Designing a nanobody against FMN reductase RutF

A methionine on a helix offers a greasy foothold among the charged side chains and glycine-rich loops of this site on FMN reductase (NADH) RutF. Every structure here is computed, and each statement about binding comes from a predicted rating of the interface rather than a measurement.

The target sequence: MALADHASDTMTALATASEDDVFAIPTVEKQVYRDGMARLAAAVNIITSTGEGGWVGFTASAVTSVTDSPATLLVCVNKGVQAHATLSANRILCVNTVAGPHEDLAMAFAGGSKDMATRFAGAEWTTMVTGAPVLEGAAVAFDCRVSNIMSGASHDVFFCEVLAVRHSPEADALVYHARKFHRLS

The starting nanobody: QVQLQESGGGLVQPGGSLRLSCAASGFTFSDGPMNWVRQAPGEGREWVSSIFLTTGRTYYADSVKGRFTIARDNVKNTLYLLMDSLKSDDTAVYYCARREGIPSGDIADYDSWGQGTQVTVSS

The two are predicted to dock like this:
């Protein structure tokens, strides 16, 4: 702090500095945030579940490990997606991390059809332990029960305990980065 | 700022054709997928078509596959939707939209909307 030899000036400067704390800073502009997030490379996932109305699913990138004790991942789910009600009610889901050949499938589950039967028709599906659809040939699939849901403004965070894991040994990865799909082999 | 302006809508008889245009500014067309979305009276919004500008890959909703074609002109920074064999069910306001992030389920991921252009198909 530059020290002026006047106490009033010093107290005014300190008051001004104290008003600029980190909790008063507004969040970044929406486009700045979006451009930054486009650089954060992410795996592509199809989140699936089942309930009274049958199979549901949607494409998502907001999946990450929370801890291995117990095996737990999280999924961020927009409150407006068609599948949200089923996930909230049934409390099961499978995270199907897609492989390189699944770009078209990922687009189908990203809103390519409102009809769920049409979304699922483009691939082969099985089950593991929960009954949620499991993508044949996925890079990896995590079959989960939902242990907790944290509500946010536009999204809920689903904490999911992993009950079974299956992977395809030679599957390449599909990554989304800079608003493009990339195959990693 | 991303700005999108749709045009080319109008009144057409069943079986007719229209070409919609979307003039884009505030971003480079090679920067990610562009989309057409429509909203019929009293309905929610429905995805129609996408194009990944870097690869040229195109995607269509089942309801329009084989009848609609999405295209682009990078020199004019313009997106097109060529609509053939129009049906009354195609009546809607059509929007072009930029999708933010990877494709995810429903409508919540679209981050830019123009004013839309009305397409009316009636006999």
């Amino acid at each position: 702090m530059a020290l002026a030899d006047h106490a009033s000036d010093t107290m005014t400067a300190l008051a001004t500095a104290s008003e600029d704390d980190v909790f008063a800073i507004p969040t970044v502009e929406k486009q700045v945030y979006r451009d930054g997030m486009a650089r954060l490379a992410a795996a592509v996932n199809i989140i699936t579940s089942t309930g009274e109305g049958g199979w549901v699913g949607f494409t998502a990138s907001a999946v990450t490990s929370v801890t291995d004790s117990p095996a737990t991942l999280l999924v961020c789910v927009n409150k407006g997606v068609q599948a949200h009600a089923t996930l909230s009610a049934n409390r099961i889901l499978c995270v199907n991390t897609v492989a390189g050949p699944h770009e078209d499938l990922a687009m189908a589950f990203a809103g390519g059809s409102k009809d769920m039967a049409t979304r699922f028709a483009g691939a082969e599906w099985t089950t593991m332990v929960t009954g949620a659809p499991v993508l044949e040939g996925a890079a990896v699939a995590f079959d989960c029960r939902v242990s907790n849901i944290m509500s946010g403004a536009s999204h809920d965070v689903f904490f999911c305990e992993v009950l079974a894991v299956r992977h395809s040994p030679e599957a390449d990865a599909l990554v989304y980065h800079a608003r493009k799909f990339h195959r990693l082999s | 700022q991303v700005q999108l302006q749709e045009s080319g809508g109008g009144l057409v008889q069943p079986g007719g054709s229209l070409r919609l245009s979307c003039a884009a500014s505030g971003f480079t067309f090679s920067d990610g997928p562009m989309n057409w979305v429509r909203q019929a009276p009293g309905e929610g919004r429905e995805w129609v078509s996408s194009i990944f500008l870097t690869t040229g890959r195109t995607y269509y909703a089942d309801s329009v596959k084989g009848r609609f074609t999405i295209a682009r002109d990078n020199v004019k920074n313009t997106l097109y939707l060529l609509m053939d064999s129009l049906k009354s069910d195609d009546t809607a306001v059509y929007y072009c939209a930029r999708r933010e992030g990877i494709p995810s389920g429903d409508i919540a991921d679209y981050d830019s909307w123009g004013q839309g252009t009305q397409v009316t198909v009636s006999s």

Numbering is sequential along each chain. Each variant is made from and compared with the working design, the best so far, and a replacement is carried forward only where stated.

Q: Binder I107, in CDR3, makes no steady contact with the target. What does I107→F do?

A: It is predicted to improve binding and joins the working design. The ring lies against target G111 and G112, while binder W47 trades packing on G112 for a backbone hydrogen bond and binder T54 gains a bond to target R179. Glycines leave the backbone exposed, which probably suits a flat ring.

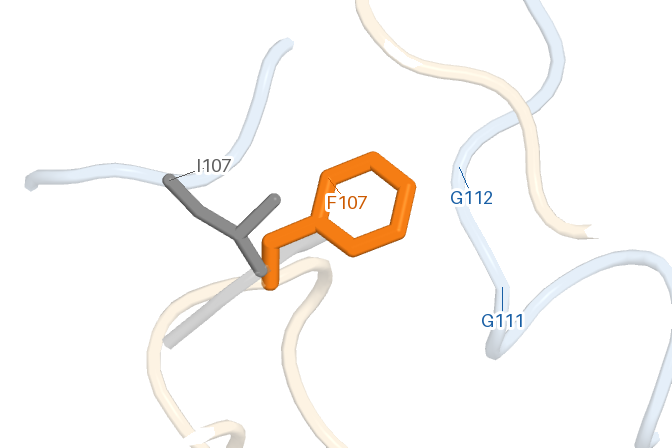
I107→F beside target G111 and G112, with the old side chain gray, the new one orange and target residues blue. The close-ups each come from a single predicted structure, whose polar contacts are dashed; the discussion ignores those that don't recur across predictions.

Q: Binder E100, in CDR3, rests against target R34 and forms a salt bridge with R179. How does E100→T fare?

A: This replacement is computed to be unfavorable. Threonine still reaches target R179 through packing and a backbone hydrogen bond, but the salt bridge disappears, as do the new bonds from binder W47 and T54. A spot between arginines seems to want negative charge.

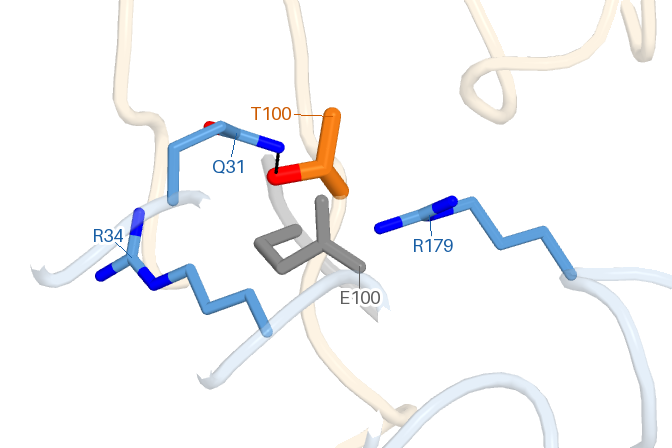
E100→T with target Q31, R34 and R179.

Q: In CDR2, binder T55 leans on target K180. What follows from T55→D?

A: The change is computed to be favorable and is kept. Aspartate touches the same lysine. No salt bridge appears, although looser attraction between opposite charges may explain the gain.

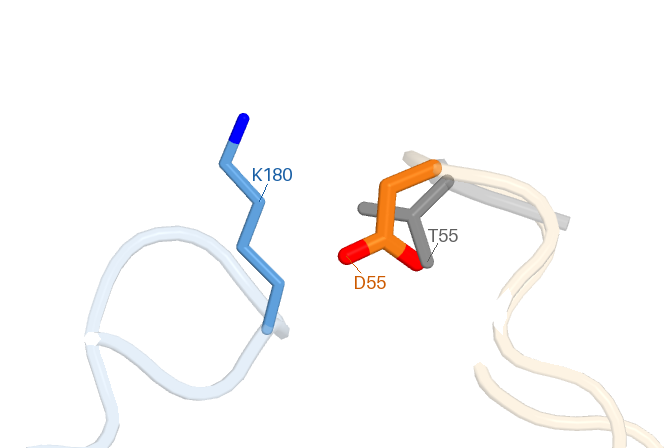
T55→D next to target K180.

Q: Its neighbor, binder T54, hydrogen-bonds to the backbone of target R179. What happens with T54→W?

A: Predicted binding is severely impaired. Tryptophan lies against target R179 and K180 without the hydrogen bond, and binder W47, D55 and Y59 each lose some packing. Its bulk probably unsettles the surrounding fit.

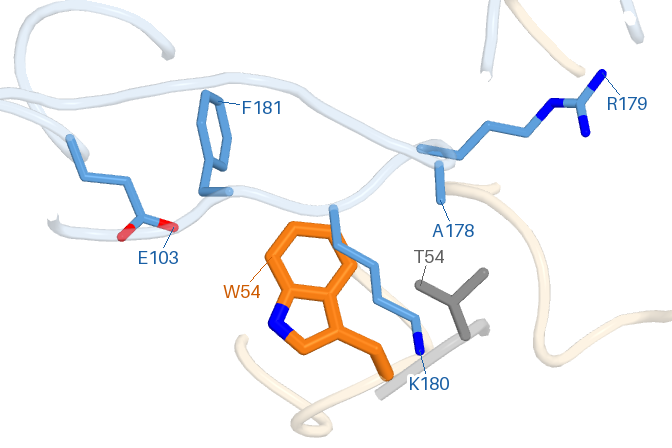
T54→W with target E103 and the stretch from A178 to F181.

Q: Binder Y59, in CDR2, hydrogen-bonds to target E103 and packs against E103, M107 and F181. What is the effect of Y59→H?

A: Predicted binding is about the same. Histidine bonds to target E103 and D104 and keeps touching M107, but leaves F181. The added polar contact may offset the lost packing.

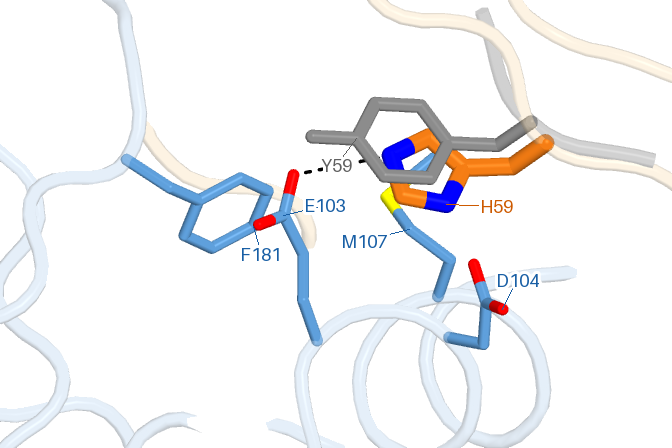
Y59→H among target E103, D104, M107 and F181.

Q: Also in CDR2, binder F52 contacts target M107, Y176, R179 and F181. How does F52→V compare?

A: Valine is predicted to impair binding. It touches only target K180, and is probably too short to cover the methionine and aromatic rings as phenylalanine does.

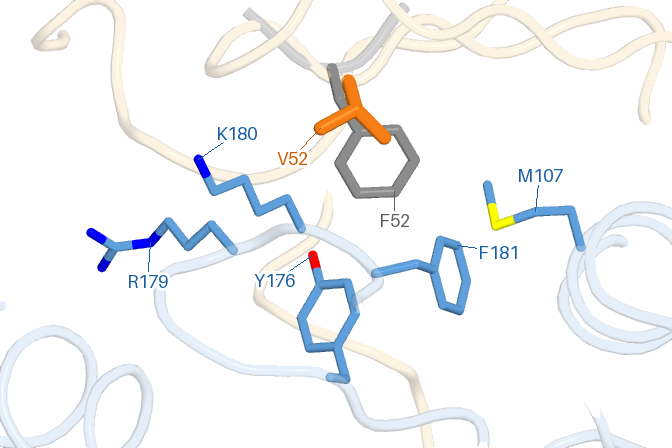
F52→V with target M107, Y176, R179, K180 and F181.

Q: Binder R98, in CDR3, sits near target R34, another positive charge. What comes of R98→Y?

A: The variant is computed to be roughly neutral. Tyrosine only grazes target R34, and since removing the charge brings no clear gain, the repulsion may cost little.

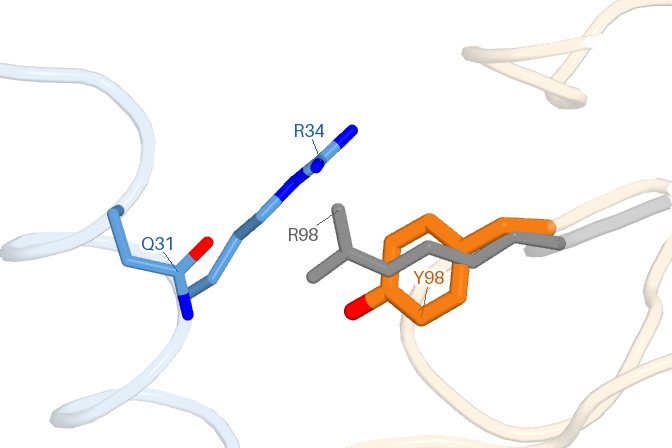
R98→Y near target Q31 and R34.

Q: Binder F107, in CDR3, rests on target G112. What does F107→K bring?

A: Lysine is computed to be unfavorable. It merely brushes target G80, and binder D106 loses its bond to the backbone of target Q82. Like the original isoleucine, lysine apparently lacks the broad face that fits the glycine loop.

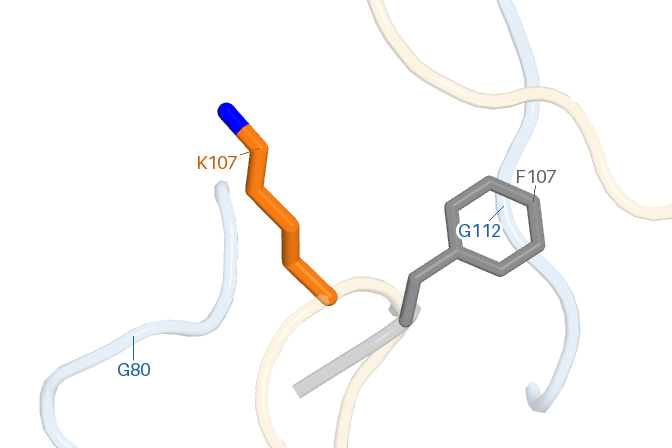
F107→K with target G80 and G112.

Q: Back in CDR2, binder Y59 bonds to target E103 and lies against M107 and F181. What if Y59→F removes its hydroxyl?

A: Little changes in predicted binding. Phenylalanine gives up the hydrogen bond but packs against target E103, D104, M107 and F181. Together with histidine, this suggests that a ring against the helix matters more than any particular bond.

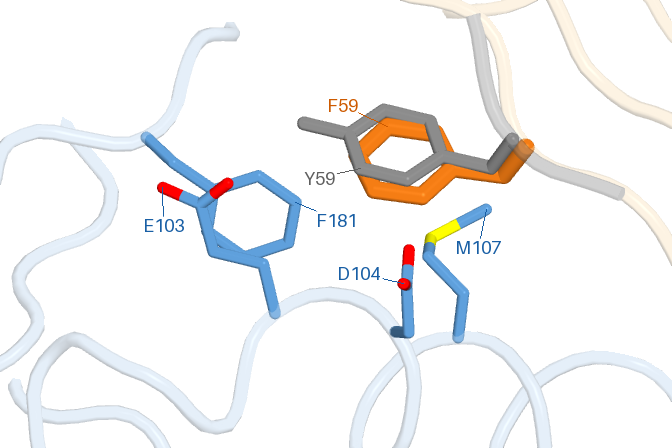
Y59→F among target E103, D104, M107 and F181.

Q: Binder I102, in CDR3, touches target V44 and Y176. How does I102→W turn out?

A: It is computed to make no real difference. Tryptophan keeps target Y176 and exchanges V44 for S61, so there appears to be room for a larger hydrophobic group but no reward for it.

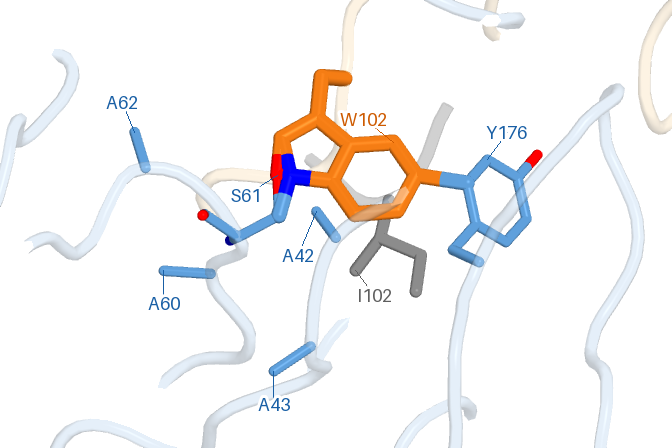
I102→W, with the old binder laid onto the new pose, near target A42, S61 and Y176.

Q: In CDR1, binder P33 makes only glancing contact with target Y176. What results from P33→I?

A: Binding is predicted to improve, and the working design takes on the replacement. Isoleucine also hardly reaches target Y176, so its own contacts do not explain the gain. Binder D31 acquires a salt bridge with target R179, though it also nears the like-charged target D35. Replacing proline may let the loop settle differently.

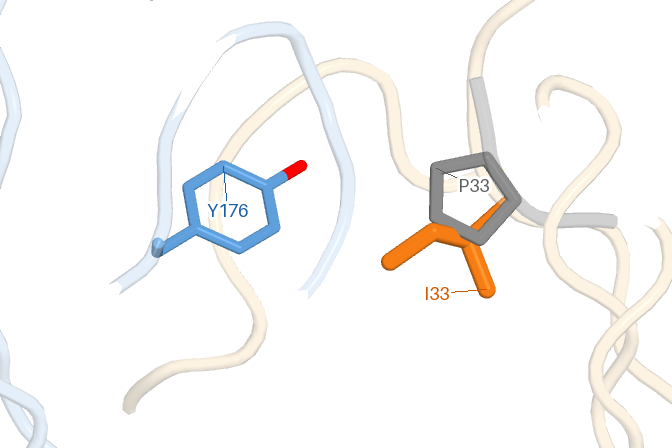
P33→I beside target Y176.

Q: Binder R57, in CDR2, forms a salt bridge with target E103. Where does R57→M lead?

A: Predicted binding stays about level. Methionine scarcely touches target E103, and binder D31 loses its bridge to target R179. Neither pairing seems essential, perhaps because water competes for these charges.

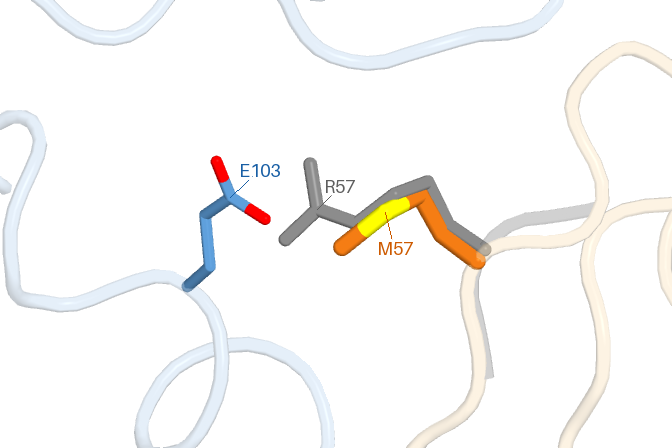
R57→M next to target E103.

Q: Binder D106, in CDR3, touches target V81, bonds to the backbone of Q82 and forms a salt bridge with R119. What does D106→V do?

A: The computed effect is close to neutral. Those contacts vanish, but the pose shifts: the valine backbone bonds to target H155, binder I102 gains target V44 and F181, and binder P103 gains target A110. These new contacts may compensate.

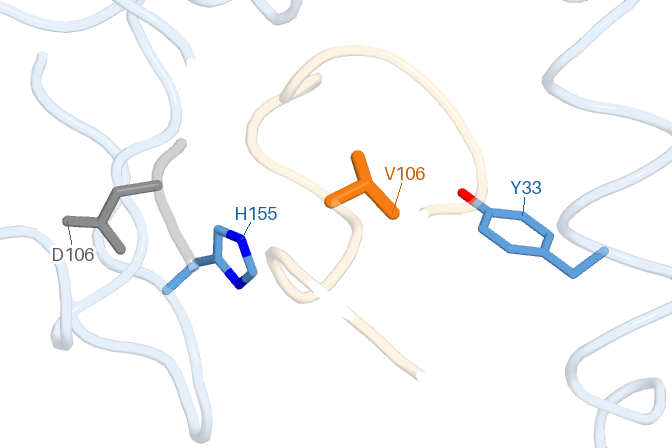
D106→V, with the old binder laid onto the new pose, near target Y33 and H155.

Q: Binder G105, in CDR3, forms a backbone-to-backbone hydrogen bond with target T59. How does G105→I fare?

A: It is predicted to impair binding. Isoleucine meets target F58, N78 and V81, but the backbone bond is lost and binder P103 leaves target M107. Glycine probably lets the loop approach the target strand more closely.

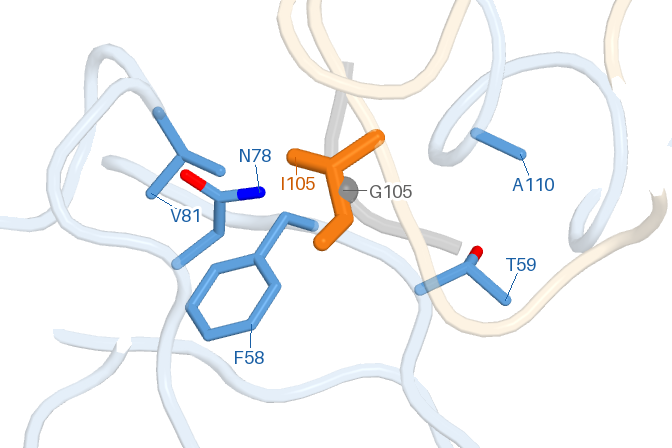
G105→I with target F58, T59, N78 and V81.

Q: Binder D109, also in CDR3, hydrogen-bonds to target N78. What happens with D109→L?

A: Leucine is computed to be strongly unfavorable. It only skims target N78, and binder P103 loses target M107 and Y176. A side chain of similar shape that cannot hydrogen-bond likely leaves the loop less well anchored.

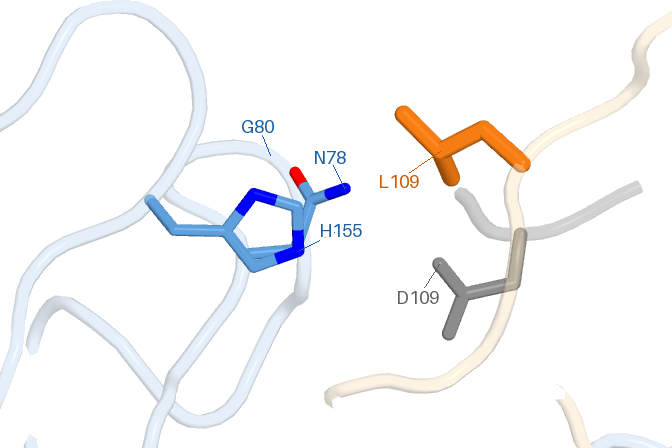
D109→L with target N78, G80 and H155.

The best design overall combines I107→F, T55→D and P33→I. It is predicted to bind far better than the start, and its interface is modelled with confidence.

Its sequence: QVQLQESGGGLVQPGGSLRLSCAASGFTFSDGIMNWVRQAPGEGREWVSSIFLTDGRTYYADSVKGRFTIARDNVKNTLYLLMDSLKSDDTAVYYCARREGIPSGDFADYDSWGQGTQVTVSS

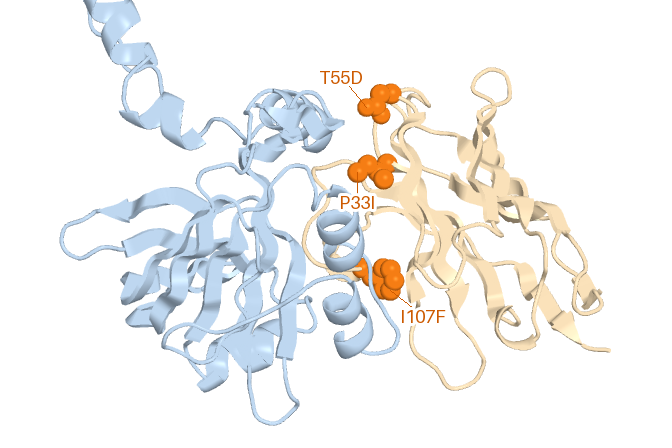
The final complex, with the target pale blue, the binder pale orange and side chains that differ from the start as orange spheres.

For this target, the predictions favor aromatic rings at binder position 52, against target M107 and F181, and at binder position 107, against the glycine loop. They favor the binder acids E100 and D55 near target R34, R179 and K180, and isoleucine over proline at binder position 33. Binder T54, G105 and D109 appear to hold the fit through hydrogen bonds to target R179, T59 and N78, respectively.

Binder position 59 accepts each ring tried, and positions 57, 98, 102 and 106 tolerate their replacements without predicted gain. The binder changes that the predictions argue against are bulk at 54 or 105, a short side chain at 52, lysine at 107, and loss of the acid at 100 or 109.